# Nanobody mutations at an acidic site on a TerB-C domain protein

The target, a TerB-C domain-containing protein from Gammaproteobacteria, presented a site where glutamates and aspartates lay among nonpolar and aromatic side chains. A binder had to cover this mixed surface despite the cost of stripping water from carboxylates. All structures and binding outcomes here were predicted computationally, and none was measured.

Target sequence: MKNYPSLRNLLISIFSVDVGLEESDEIAALDSVLNDPVQRADIEDELRQLFQDSSISWSDLLENDEYVVYPADDEVDAKEYVVESLWNRVFPNEKVP

Starting nanobody (VHH) sequence: EVQLVESGGGVVQPGGSLRLSCAASGFTFSFRTMSWVRQAPGKGPEWVSSISRFGGETYYADSVKGRFTISRDNSKNTLYLQMNSLRPEDTALYYCARERSYLSGEIDKSSQGTLVTVSS

A model of the two together, with the target as the first chain:
Amino acid sequence: MKNYPSLRNLLISIFSVDVGLEESDEIAALDSVLNDPVQRADIEDELRQLFQDSSISWSDLLENDEYVVYPADDEVDAKEYVVESLWNRVFPNEKVP
Amino acid sequence: EVQLVESGGGVVQPGGSLRLSCAASGFTFSFRTMSWVRQAPGKGPEWVSSISRFGGETYYADSVKGRFTISRDNSKNTLYLQMNSLRPEDTALYYCARERSYLSGEIDKSSQGTLVTVSS
Repeated sequence: MKNYPSLRNLLISIFSVDVGLEESDEIAALDSVLNDPVQRADIEDELRQLFQDSSISWSDLLENDEYVVYPADDEVDAKEYVVESLWNRVFPNEKVP
Repeated sequence: EVQLVESGGGVVQPGGSLRLSCAASGFTFSFRTMSWVRQAPGKGPEWVSSISRFGGETYYADSVKGRFTISRDNSKNTLYLQMNSLRPEDTALYYCARERSYLSGEIDKSSQGTLVTVSS
């Protein structure tokens, strides 16, 4: 995650189980972050880079030694979580790459 | 192995009550939105109710609002449906389901179902 500092911070501070938000509150918190143009631009750039990164494990992105966001069944389940919770909310008018 | 095993179905008179249970195993239950779905004889599946991962948000089909209550106990990996004021049109195979991800409504695992028959 060192190449994705804004996404990492987003996962830790909003989506992590240690934060303990229900899904609707996670959506509201993400919307608040995305209302800041600087944070939005950083997140957009990192999301585009992330979806082009063939080296990443979607499961490890969501569950690792640092935090737990979503213990997925497999890589497909994990990727779909990121698409629904992040990509589709940040880029509502774009298809997933 | 992901397993969902339901119980509590049976025959009941109109106006009666039943409580369905669904025991979950093989996945982290507390991270998943869960649902009840029913299928009446000769009809397609009908979504009944959903509950968020911590139980703070519940949703119901209009046909069951005020009569059915979904709940969950994450310490027991168990989903419940309390069905009150039952009507003959509630007769169906009821099954519990796990939603694919984050409040999508899309189901990726389901139980085999328990029959609820409401008749005189």

Numbering ran sequentially along each chain and followed no antibody scheme. Each mutant was built on and compared with the reference, the best design up to that point.

## F31Q

The computed verdict on F31Q was impaired binding. In the binder's first loop, CDR1, F31 had rested against target loop residues V17, V68, V69, Y70 and P71. The mutant could not be placed reliably, and polar glutamine probably suited this largely nonpolar patch poorly.

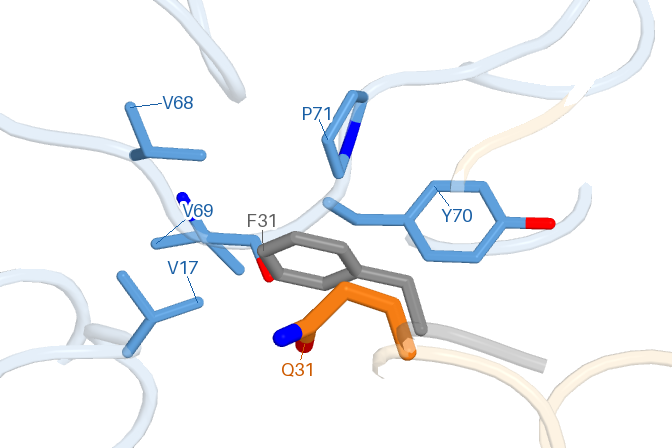
F31Q beside target V17 and V68 to P71, with the old side chain gray, the new one orange and target residues blue. Dashes in these pictures mark polar contacts in a single prediction; the discussion ignores those that don't recur across predictions.

## R100D

Upon R100D, the complex was predicted to form far less readily. R100, in the binder's CDR3 loop, had made a salt bridge with E80 on a target helix. Aspartate presumably turned attraction into repulsion, and no dependable binding geometry emerged.

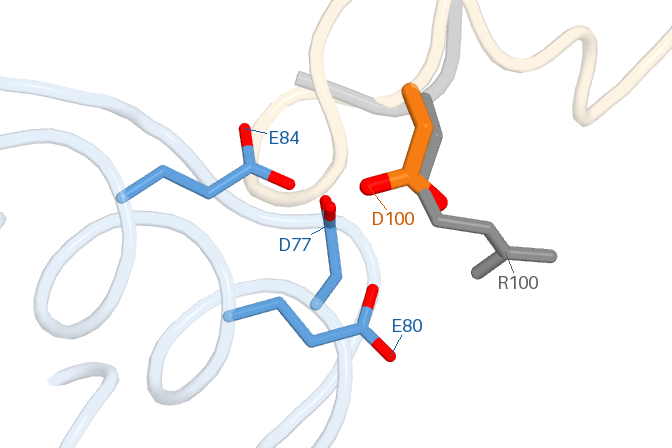
R100D laid onto the reference pose, with target D77, E80 and E84.

## F31W/R32F

F31W/R32F was expected to leave the nanobody much less able to bind. Binder R32 had packed against and hydrogen-bonded to target Y70 while forming salt bridges with D73 and D77. The mutant, whose position was uncertain, lacked that charge and carried a larger ring next to it. Either change could have contributed.

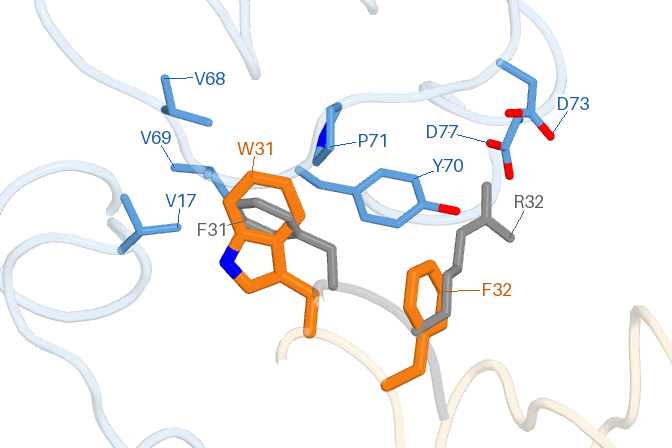
F31W/R32F with target V17, V68 to P71, D73 and D77.

## R98P

The R98P binder was predicted to bind far less avidly than the reference. R98, at the base of CDR3, had paired with target D73. Proline removed the charge and may also have distorted the loop, although the model was too uncertain to show this.

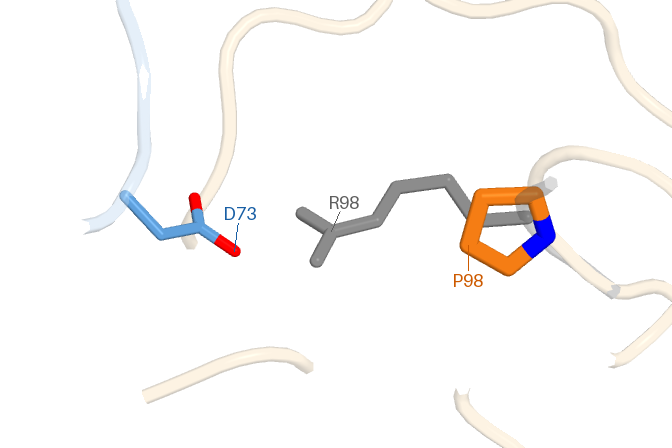
R98P laid onto the reference pose, with target D73.

## R32A/G56P

R32A/G56P amounted to a large downgrade in predicted binding. Alanine could not replace the contacts of R32 with target Y70, D73 and D77. In the binder's CDR2 loop, proline lacked the backbone NH with which G56 could bond to target E22. No reliable complex resulted, and the two effects were inseparable.

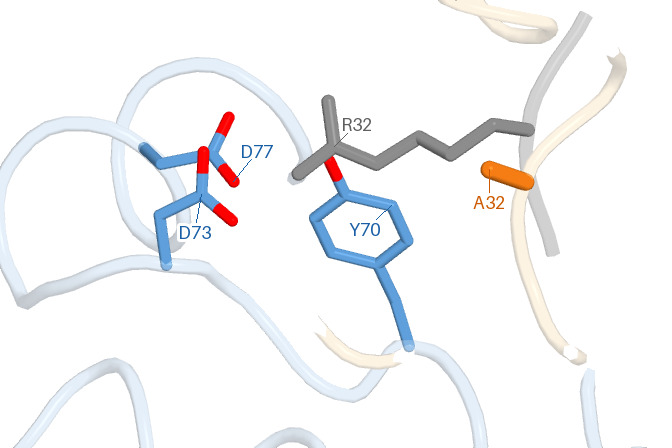
R32A with target Y70, D73 and D77.

## G56N/R100M

The modelled verdict on G56N/R100M was a weaker binder. N56 kept the backbone hydrogen bond to target E22 and added another hydrogen bond and packing there. However, M100 lost the salt bridge to target E80, and binder R32 lost its bridge to target D73. The lost charge pairs plausibly outweighed the gains.

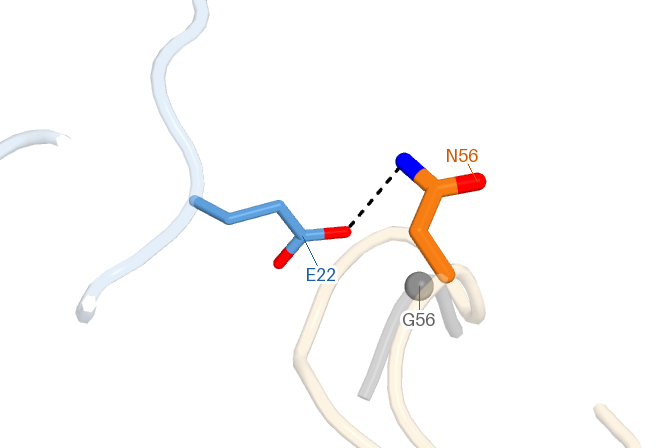
G56N with target E22.

## S101P

With S101P, the complex was predicted to form more readily. This CDR3 serine had only grazed target Y70 and E84, whereas proline lay against Y70 and Y81. Binder Y102 also gained hydrogen bonds to target E23 and Y81. Binder R32 lost its salt bridges to target D73 and D77, while binder D108 no longer sat near the like charge of D73.

Proline's ring probably suited the two tyrosines and may have held the loop in a useful shape. This mutant replaced the starting design as the reference.

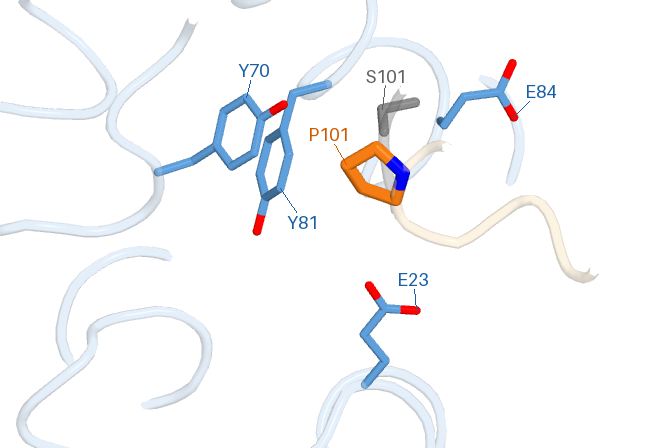
S101P with target E23, Y70, Y81 and E84.

## R53S/F54I

R53S/F54I was expected to reduce the nanobody's ability to bind. In CDR2, R53 had hydrogen-bonded to the backbone of target L21 and paired with E26, but serine made no lasting contact. Binder F54 had touched target G20 and E22, and isoleucine retained only E22. Binder D108 also came near target D77. Lost attraction, reduced packing and added repulsion were all possible causes.

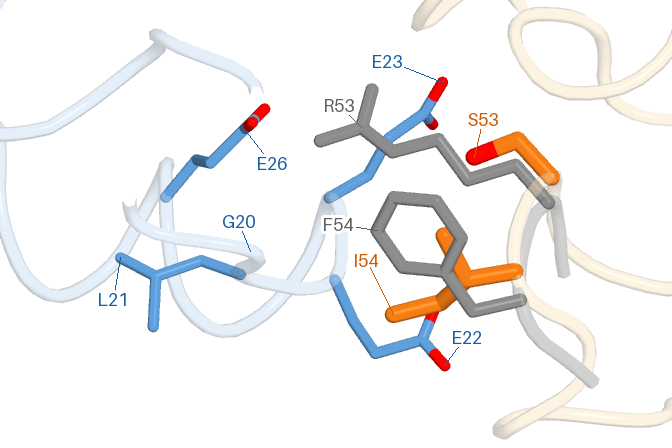
R53S/F54I with target G20 to E23 and E26.

## E57S/Y102G

The E57S/Y102G binder was modelled as binding much less avidly than the reference. In CDR3, Y102 had nestled among target E23, I27, Y81, E84 and S85 and hydrogen-bonded to E26 and Y81. Glycine offered only backbone hydrogen bonds, to target E23 and R89. E57S removed a like charge near target E22, but also packing there and a hydrogen bond to S24. Loss of the tyrosine seemed the likelier cause, though it was not tested alone.

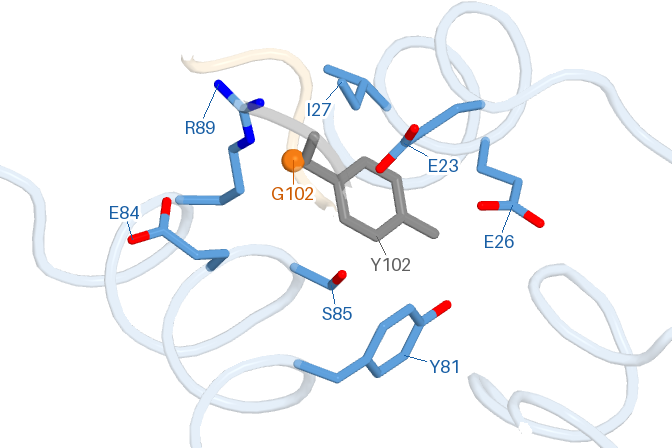
Y102G with target E23, E26, I27, Y81, E84, S85 and R89.

## R32K/Y102D

R32K/Y102D represented a steep downgrade in computed binding. Lysine kept the charge of R32 but lacked its flat guanidinium group, which may have mattered against target Y70. Aspartate replaced the well-packed Y102 ring with a negative charge, at a position that had faced target E23, E26 and E84. The mutant had no trustworthy pose in which to check either explanation.

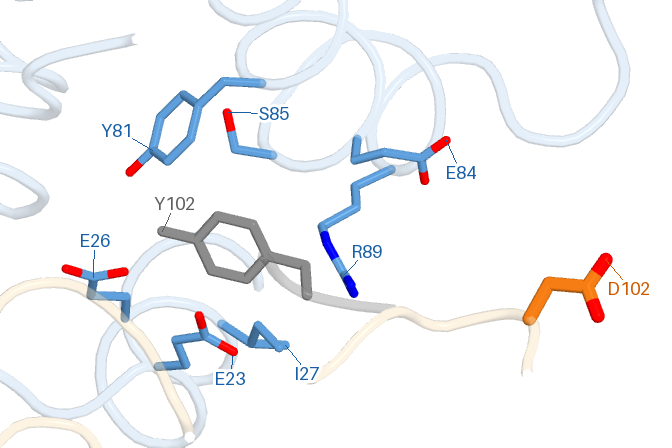
Y102D laid onto the reference pose, with target residues including E23, E26, Y81 and E84.

## G55S/I107F

The predicted verdict on G55S/I107F was an improved binder. G55 in CDR2 had only brushed target E22, and neither S55 nor the old or new residue at CDR3 position 107 touched the target consistently. Binder F54 shifted from target G20 and E22 to V17, binder G56 lost its backbone bond to E22, and binder D108 approached target D77. These contacts did not clearly explain the gain. The mutant, which retained S101P, became the reference.

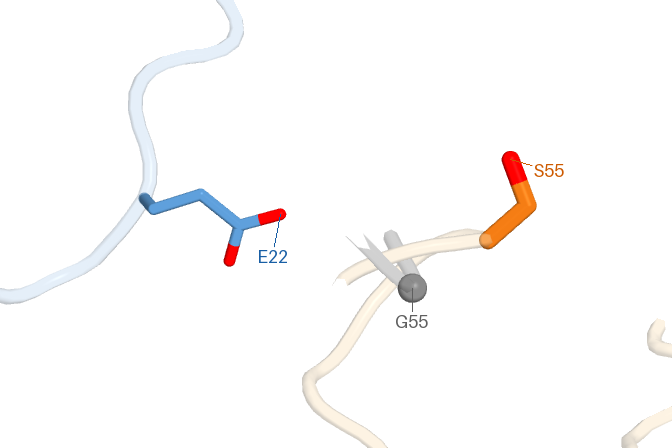
G55S with target E22.

## P101V

Upon P101V, the modelled complex formed far less readily. Valine still lay against target Y70 and Y81, and the only contact lost was the packing of binder R32 on Y70. So small a change hardly accounted for the outcome, which suggested that proline's backbone constraint mattered beyond its nonpolar surface.

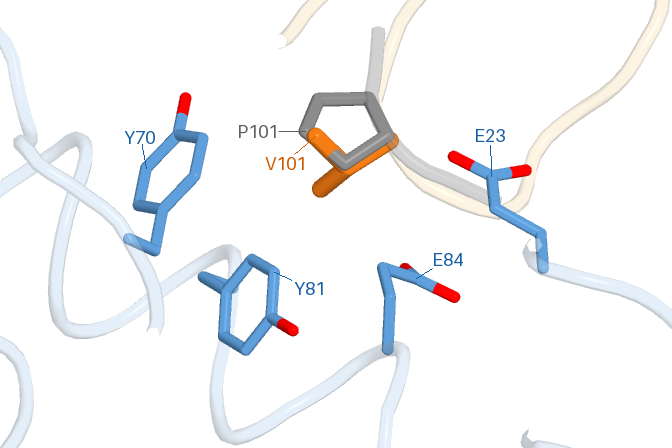
P101V with target E23, Y70, Y81 and E84.

## F31W

F31W alone was predicted to leave the nanobody less able to bind. Tryptophan kept the contacts with target V17, V68, Y70 and P71 and added V69, so lost contacts were not the explanation. The bulkier indole may have fitted the patch less comfortably than a phenyl ring.

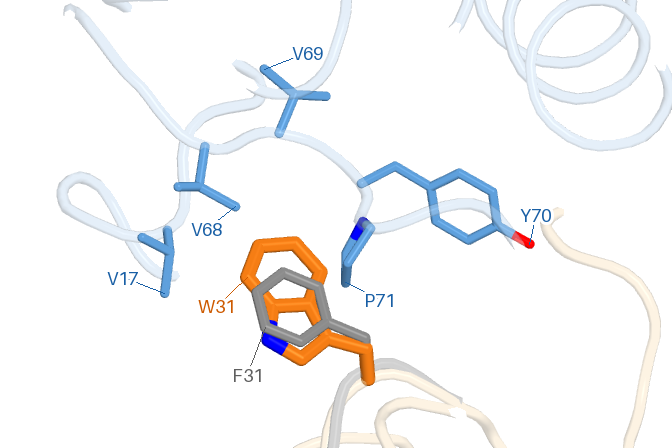
F31W with target V17 and V68 to P71.

## T28M/P101L

The T28M/P101L binder was expected to bind far less avidly than the reference. T28 in CDR1 had rested on target P71, and binder P101 on target Y70 and Y81. Both replacements were larger, and the mutant could not be positioned with confidence. Leucine, like valine, may have loosened CDR3, but an effect of methionine could not be excluded.

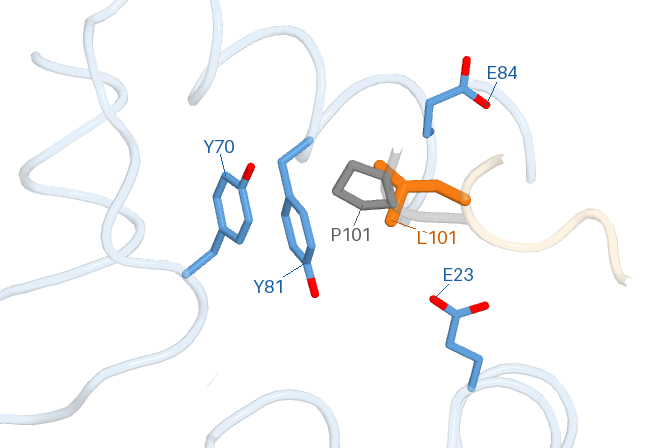
P101L with target E23, Y70, Y81 and E84.

## R32F/R100Y

R32F/R100Y was a major downgrade in modelled binding. Phenylalanine could not reproduce the hydrogen bond from R32 to target Y70, nor tyrosine the salt bridge from R100 to target E80. No convincing complex emerged, perhaps because two positive charges had been removed opposite an acidic surface.

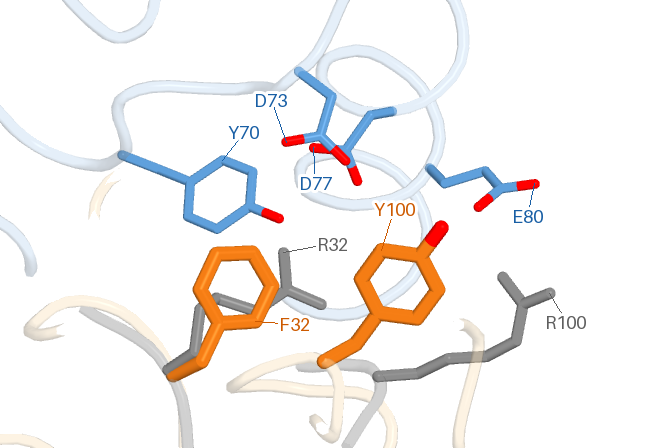
R32F/R100Y laid onto the reference pose, with target Y70, D73, D77 and E80.

## F31S/R98W

The computed verdict on F31S/R98W was severely impaired binding. Serine was probably too small and polar to replace F31 against target V17, V68, Y70 and P71, and tryptophan could not form the salt bridge that R98 had made with target D73. The mutant's placement was unreliable, and neither mutation could be singled out.

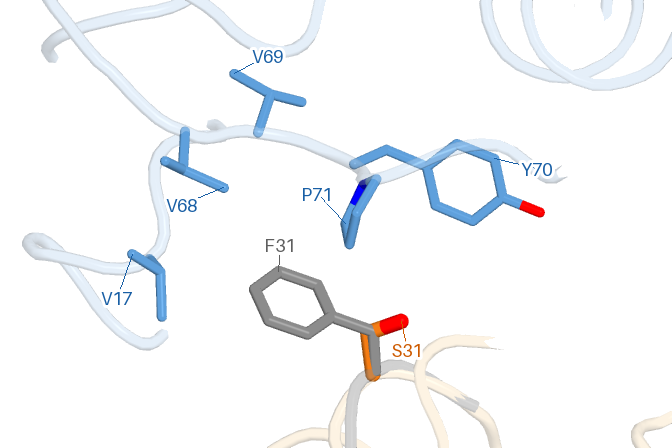
F31S laid onto the reference pose, with target V17 and V68 to P71.

## The final design and the site's preferences

The best design carried G55S/S101P/I107F. It had a confidently modelled interface and was predicted to bind far better than the start.

Final sequence: EVQLVESGGGVVQPGGSLRLSCAASGFTFSFRTMSWVRQAPGKGPEWVSSISRFSGETYYADSVKGRFTISRDNSKNTLYLQMNSLRPEDTALYYCARERPYLSGEFDKSSQGTLVTVSS

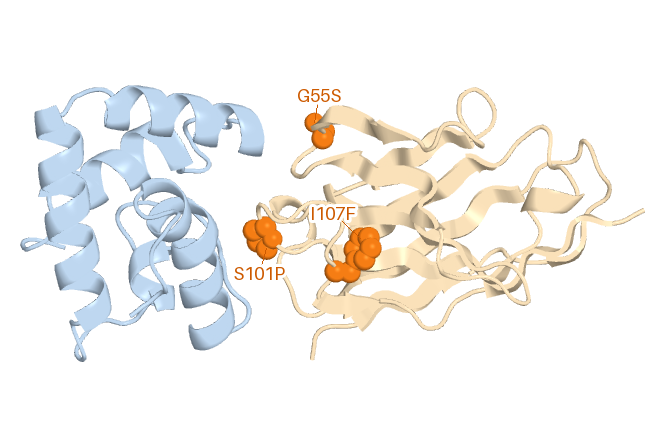
The whole final complex, with the target pale blue, the binder pale orange and side chains that differ from the start as orange spheres.

The predictions favored a binder that combined positive charges with closely fitting rings. Binder R53, R98 and R100 paired with target E26, D73 and E80, respectively, and single mutations supported the last two. Phenylalanine at binder position 31 suited the patch around target V17 and Y70 better than glutamine or tryptophan. Proline at binder position 101, against target Y70 and Y81, outperformed serine and valine.

Binder R32 on target Y70 and binder Y102 against the target helices also appeared important, although they were changed only in double mutants. Binder S55 and F107 were favored as a pair, without steady contacts of their own.

The predictions argued against removing the interface arginines, placing acidic side chains opposite the target's carboxylates, changing the size of the ring at binder position 31, or giving up the proline at 101.